Substitutions in a minibinder against adenosylcobinamide kinase

Target, a bacterial adenosylcobinamide kinase: MQLFIGGAWSGKRRAVTERFASPHWHSAYQGHALAEWPVAAASARCLVLEGWERWIAARLAGEADDDKLRQALSRELDTLNAWEAGQGREVVLIMLEMGRGIVPLSPEKRRLRDLNGWLAQDAAARCERVWYVRHGLYRSLKSPRE

Starting binder, 64 residues: PSEVTREDLYELFDDLGSEVRLFEEEEIKELIRKYAKRKKFKGSVNRLIEVFLESLEDVKQGRD

Folding the sequences together gives this model.
Amino acid sequence: MQLFIGGAWSGKRRAVTERFASPHWHSAYQGHALAEWPVAAASARCLVLEGWERWIAARLAGEADDDKLRQALSRELDTLNAWEAGQGREVVLIMLEMGRGIVPLSPEKRRLRDLNGWLAQDAAARCERVWYVRHGLYRSLKSPRE
Amino acid sequence: PSEVTREDLYELFDDLGSEVRLFEEEEIKELIRKYAKRKKFKGSVNRLIEVFLESLEDVKQGRD
Repeated sequence: MQLFIGGAWSGKRRAVTERFASPHWHSAYQGHALAEWPVAAASARCLVLEGWERWIAARLAGEADDDKLRQALSRELDTLNAWEAGQGREVVLIMLEMGRGIVPLSPEKRRLRDLNGWLAQDAAARCERVWYVRHGLYRSLKSPRE
Repeated sequence: PSEVTREDLYELFDDLGSEVRLFEEEEIKELIRKYAKRKKFKGSVNRLIEVFLESLEDVKQGRD
């Protein structure tokens, strides 16, 4: 899997469209639930999942145990990775970087930031390539040993 | 001098952080005014606010 991570308005979608031809977008910003991705994948070879912070936010009220939420998200990453192992398939993750700004957060917003940070770490550990996107540019943070 | 550049927006988004999406519009305007004073922004602060709020709406809709 490949991960593109960066702040709001960093150019993450453009970076993906520059590197991947004809990706199929599974986006929380377009109202798609995370669990629906297998339906989208049925006709896709390159699957792009974005808006993970919205998928996290949707689960906060229904689950007070952050360890359980983190584990559920990690299981989804593992399922996506297994799907990618099929021939000619690719999974691309786009994740929002949080915690760089100086703006104070309420306890509720801090919970979202913390879960989002853990998700990004768990995704980076699973991805063979990780790209940092900033100011309309992107650079490699992790690549295969080759 | 009153034009808001792409670079101005990059720096403003970087300073406020992605969490700015969680604030009300009037809170965001006040954060930008404080930013403009802190950074001694040379352009129009009202124009900076206007362009930022338009760009933030695009981010919220996935038109990054």

The site on the target spans the loop from G7 to S10, the stretch from L96 to P104, a helix carrying K109 and R113, and the segment from Y132 to G136, with Y29, Q30 and R54 also in the area. All structures here are models, and every outcome is predicted from them rather than measured. Each mutant is compared with the parent, the best design up to that point.

1. S2P/S55T outperforms the starting design in silico and becomes the parent. The start has no reliable placement on the target, whereas the mutant docks with T55, in its fourth helix, against target W9. Binder P2 makes no lasting contact. Threonine's extra methyl group may suit the indole ring, but the pair is not separated.

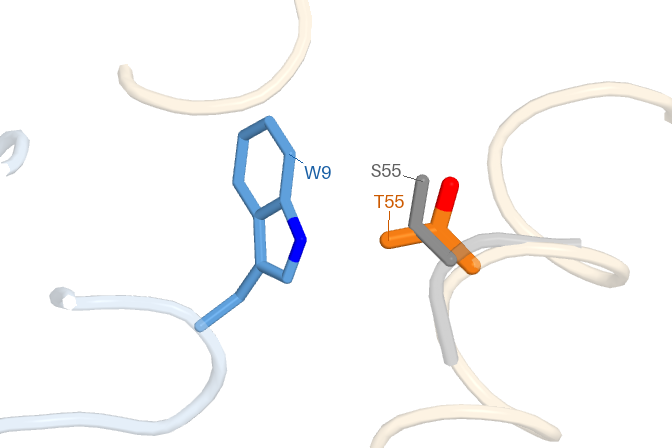
S55T beside target W9, with the old side chain gray, the new one orange and target residues blue. The close-ups each come from a single predicted structure, whose polar contacts are dashed; the description keeps to bonds found in a majority of the models.

2. F23D/K60F is expected to be a much weaker binder and is dropped. In the parent, loop residue F23 lies against target V103 and L105, and the backbone of binder K60 hydrogen-bonds to target R54. The mutant cannot be placed with confidence. A carboxylate would suit that nonpolar patch poorly, though either substitution could be responsible.

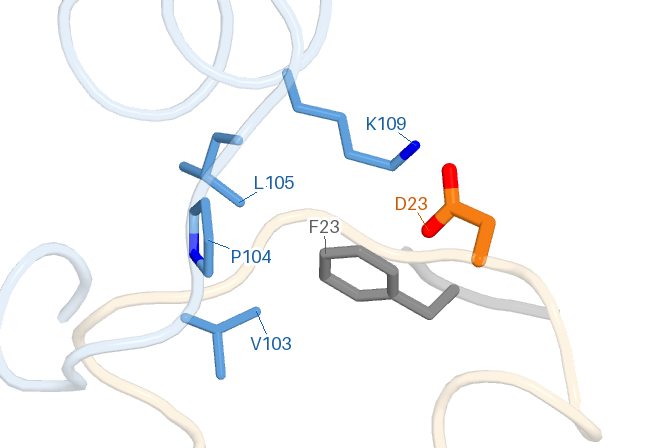
F23D laid onto the parent's pose, with target V103, P104, L105 and K109.

3. D14Y leaves predicted affinity about level, so the parent stays. In the first helix, D14 forms a salt bridge with target R134 and a hydrogen bond to target H135. Tyrosine instead packs on target R100 and R134, with a backbone hydrogen bond to the former and a hydrogen bond to the latter, while binder E11 picks up H135. The gains and losses apparently cancel.

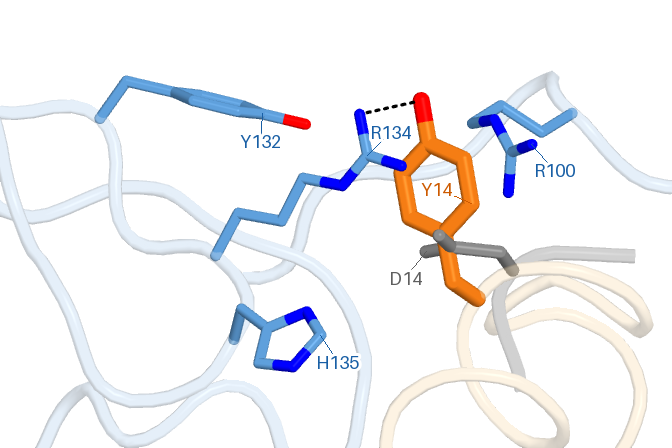
D14Y with target R100, Y132, R134 and H135.

4. R38E/V59L underperforms in silico and is set aside. R38, in the binder's third helix, only grazes target I102, while V59, in the fourth, rests on target W9. With no dependable pose for the mutant, the charge reversal and the larger side chain both remain possible causes.

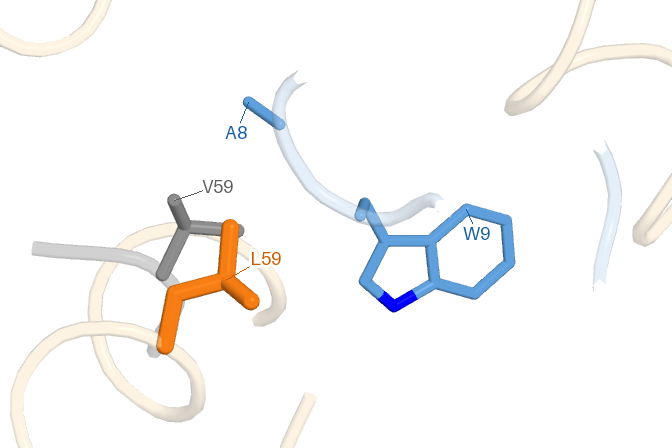
V59L with target A8 and W9.

5. F13W is expected to enhance affinity and is carried forward. Both rings pack from the first helix onto target A8 and W9, and the broader indole may cover them better. The gain comes even though binder L22 loses contact with target L112.

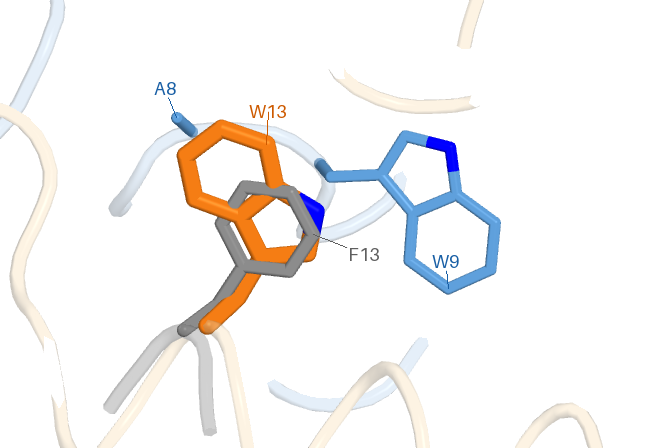
F13W with target A8 and W9.

6. W13L is predicted to destabilize the complex severely and is rejected. Leucine still reaches target W9 but no longer A8. Binder D15 and L16 gain backbone hydrogen bonds around target I102, but binder D14 loses its salt bridge to target R100, and binder S18 its hydrogen bond to the backbone of target E97. An aromatic ring at 13 may help seat the whole region.

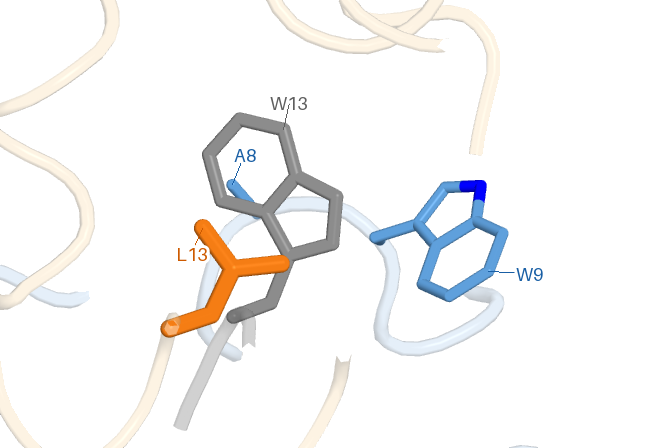
W13L with target A8 and W9.

7. K60W is expected to hurt badly, and lysine stays. The backbone hydrogen bond to target R54 survives, the indole adds packing on that arginine, and binder D64 gains a hydrogen bond to the backbone of target S10. These contacts do not explain the loss.

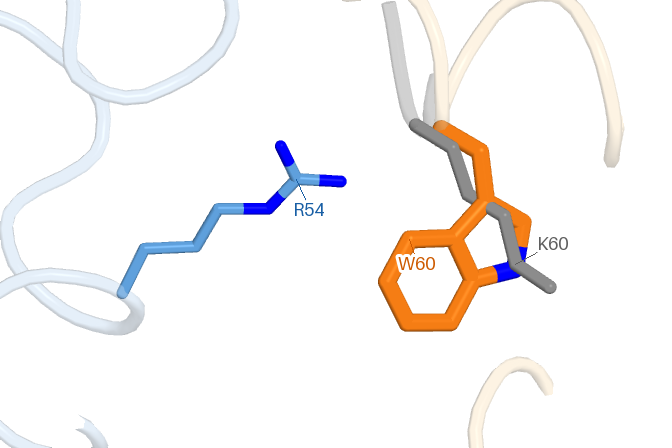
K60W with target R54.

8. D14Y, now made alongside W13, is expected to help and joins the parent. Aspartate's salt bridges to target R100 and R134 give way to ring packing on both and the same hydrogen bonds tyrosine makes in mutant 3. Binder Y10 gains contact with target S10, and binder L16 pairs with the backbone of target I102, while binder F23 leaves target V103. Tyrosine offers arginines both a flat face and a hydroxyl, but its benefit appears to depend on the surrounding sequence.

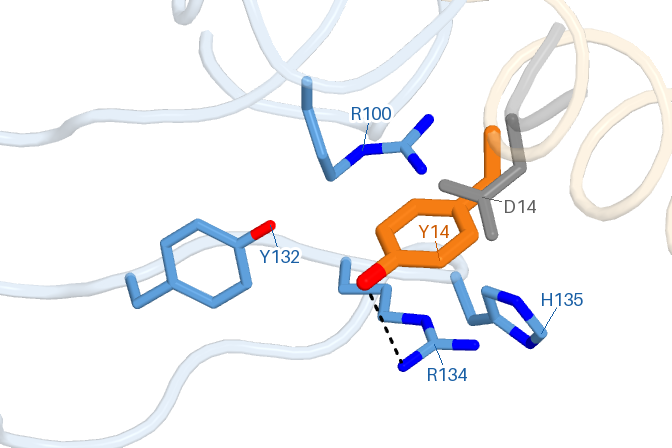
D14Y with target R100, Y132, R134 and H135.

9. V59M is expected to reduce affinity sharply and is not kept. Valine sits against target A8 and W9, and with methionine no convincing pose emerges. Taken with mutant 4, this suggests little room for a longer side chain.

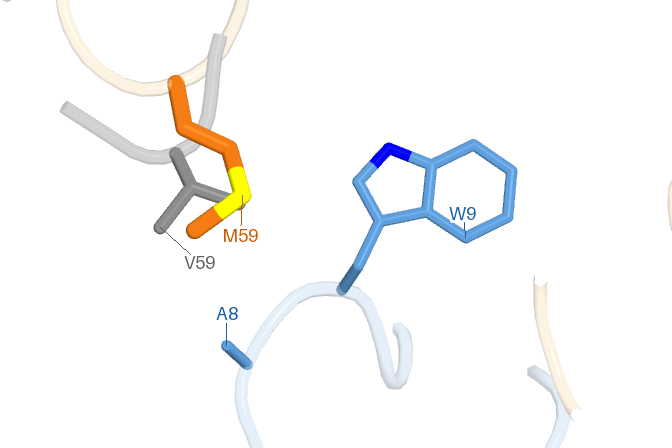
V59M with target A8 and W9.

10. W13F/L22D falls far below the parent in silico and is discarded. F13 still packs on target A8 and W9. In the second helix, L22 packs on target K109 and hydrogen-bonds to it through the backbone, but aspartate hardly reaches it despite the opposite charge. Lost nonpolar contact with the lysine is a plausible cause, although the substitutions are confounded.

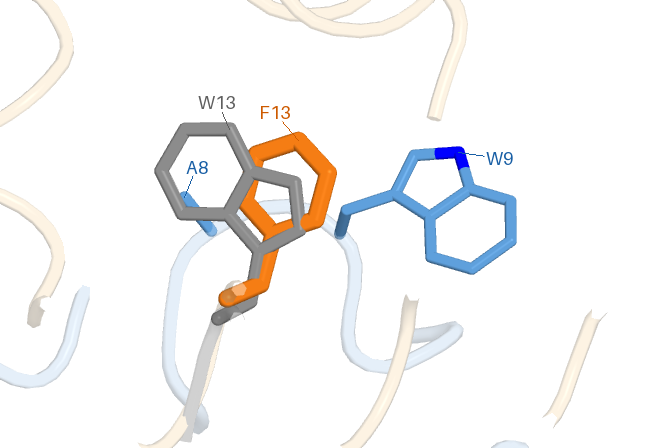
W13F with target A8 and W9.

11. With L16Y, the design is expected to be a far weaker binder, so leucine remains. L16, in the first helix, makes a backbone-to-backbone hydrogen bond with target I102, and the mutant has no trustworthy pose. Tyrosine could make the same bond in principle, so its bulk may be the obstacle.

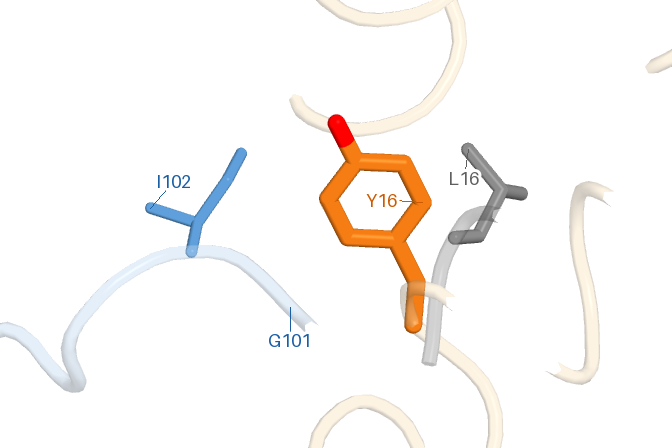
L16Y with target G101 and I102.

12. F23R/G62Y is predicted to destabilize the complex greatly and goes no further. Binder F23 packs on target I102, and G62, in the terminal loop, just brushes target R13, Y29 and E50. The mutant's placement is uncertain. As in mutant 2, a charge replaces the ring at 23, and again a second substitution clouds the cause.

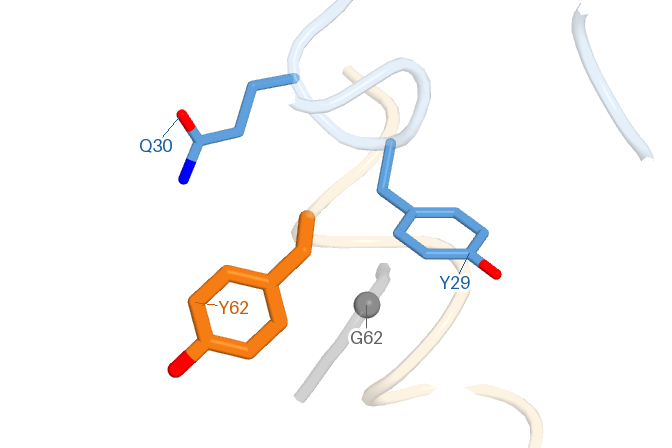
G62Y laid onto the parent's pose, with target Y29 and Q30.

13. L9Q underperforms by a wide margin in silico and is dropped. Leucine packs from the first helix onto target W9, which glutamine scarcely meets, and binder Y10 loses target S10. A polar amide is probably a poor partner for this part of the indole.

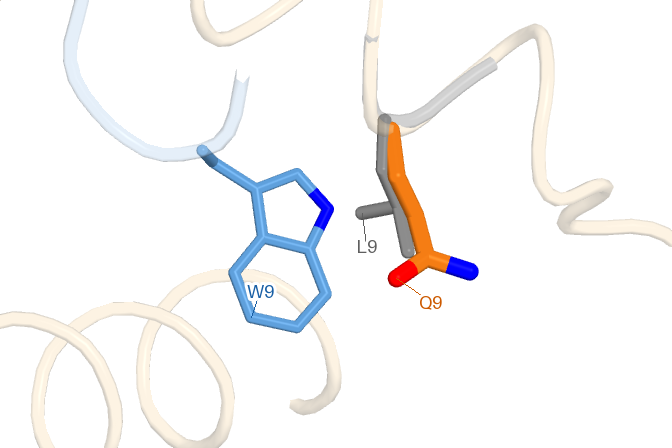
L9Q with target W9.

14. R21L is predicted to stabilize the complex and becomes the parent. Arginine, in the second helix, packs on target L96, whereas leucine only skims target A8 and L96. Nearby, binder E19 gains packing on target G101 and R113 and a hydrogen bond to the G101 backbone. Binder Y14 loses its hydrogen bond to target R134, and binder L16 its pairing with target I102. The benefit may be indirect, with the smaller, uncharged side chain letting E19 settle in.

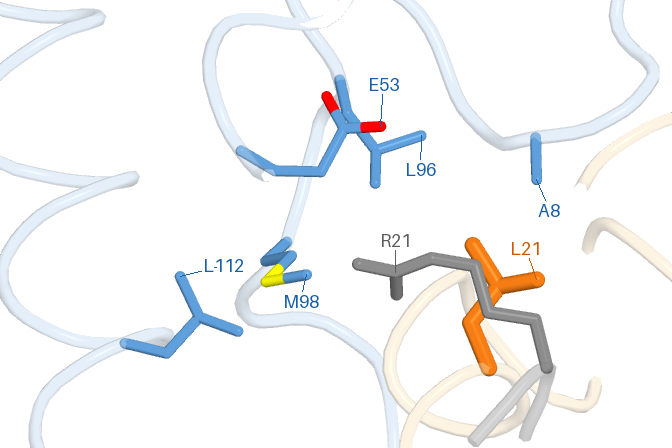
R21L with target A8, E53, L96, M98 and L112.

15. Q61H is expected to make little difference and is not adopted. Glutamine, in the fourth helix, is in marginal contact with target Y29 and Q30, and histidine makes a backbone hydrogen bond to Q30. This position seems peripheral.

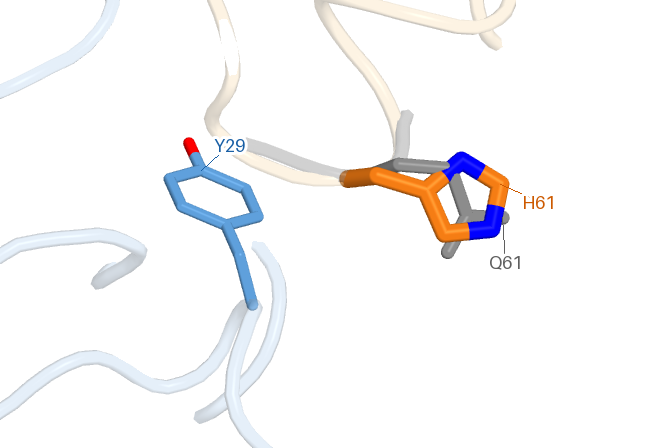
Q61H with target Y29.

16. W13F performs about as well as the parent in silico, and tryptophan is retained. Phenylalanine keeps the packing on target A8 and W9, and binder L21 closes onto target L96. Either ring appears adequate in this background. That points to L22D as the likelier problem in mutant 10, although the parent there is different.

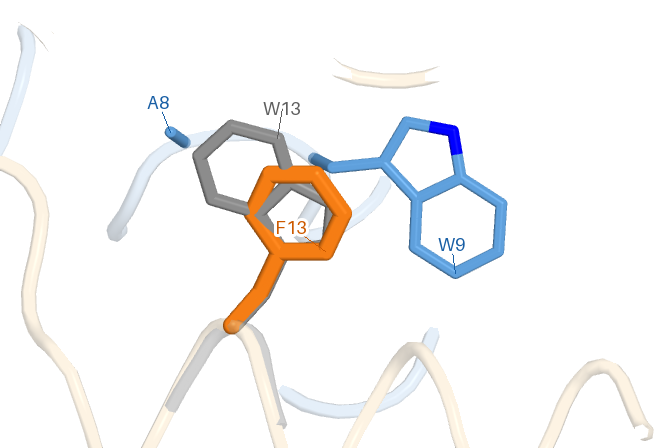
W13F with target A8 and W9.

17. L9M leaves expected affinity essentially unchanged, and the parent stands. Methionine packs on target W9 as leucine does. Set beside L9Q, this suggests that nonpolar character matters more here than exact shape.

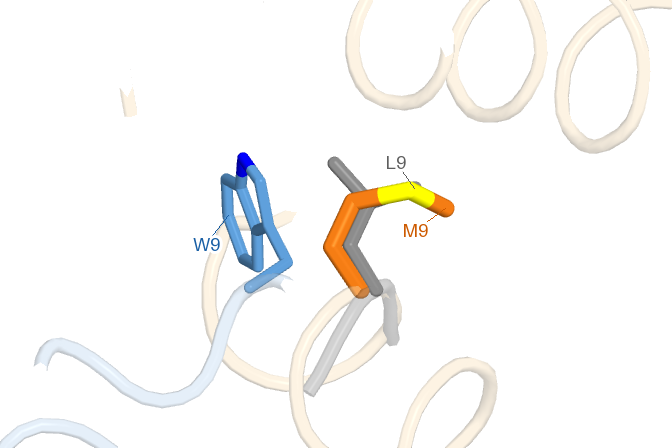
L9M with target W9.

The best design is mutant 14, carrying S2P/F13W/D14Y/R21L/S55T. It far outperforms the start in silico and has a confidently modeled interface.

Final binder: PPEVTREDLYELWYDLGSEVLLFEEEEIKELIRKYAKRKKFKGSVNRLIEVFLETLEDVKQGRD

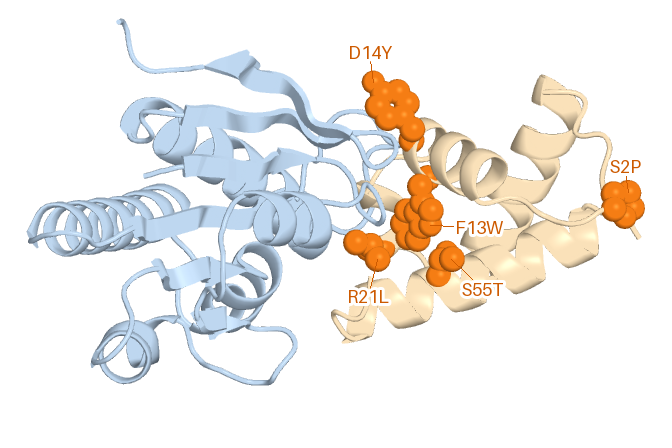
The final complex, with the target pale blue, the binder pale orange and side chains that differ from the start as orange spheres.

Above all, the predictions favor a largely nonpolar surround for target W9, which binder R6, L9, Y10, W13, T55, V59 and D64 all contact. They favor leucine or methionine at binder position 9, an aromatic ring at 13 that also covers target A8, and compact valine at 59. Tyrosine at 14, lying on target R100 and R134, matches or beats aspartate, depending on the background.

In the second helix, the models prefer leucine to arginine at 21. Binder S18 hydrogen-bonds to the backbones of target A8 and E97, and binder E19 bonds to the backbones of target G99 and G101 and forms a salt bridge with target R113, though neither binder position is varied. Binder L22 on target K109, and binder F23 and L31 on target I102, add nonpolar packing.

The predictions argue against glutamine at binder position 9, leucine at 13, tyrosine at 16, methionine at 59 and tryptophan at 60. Charges at 22 and 23 also look unfavorable, but that evidence comes only from double mutants.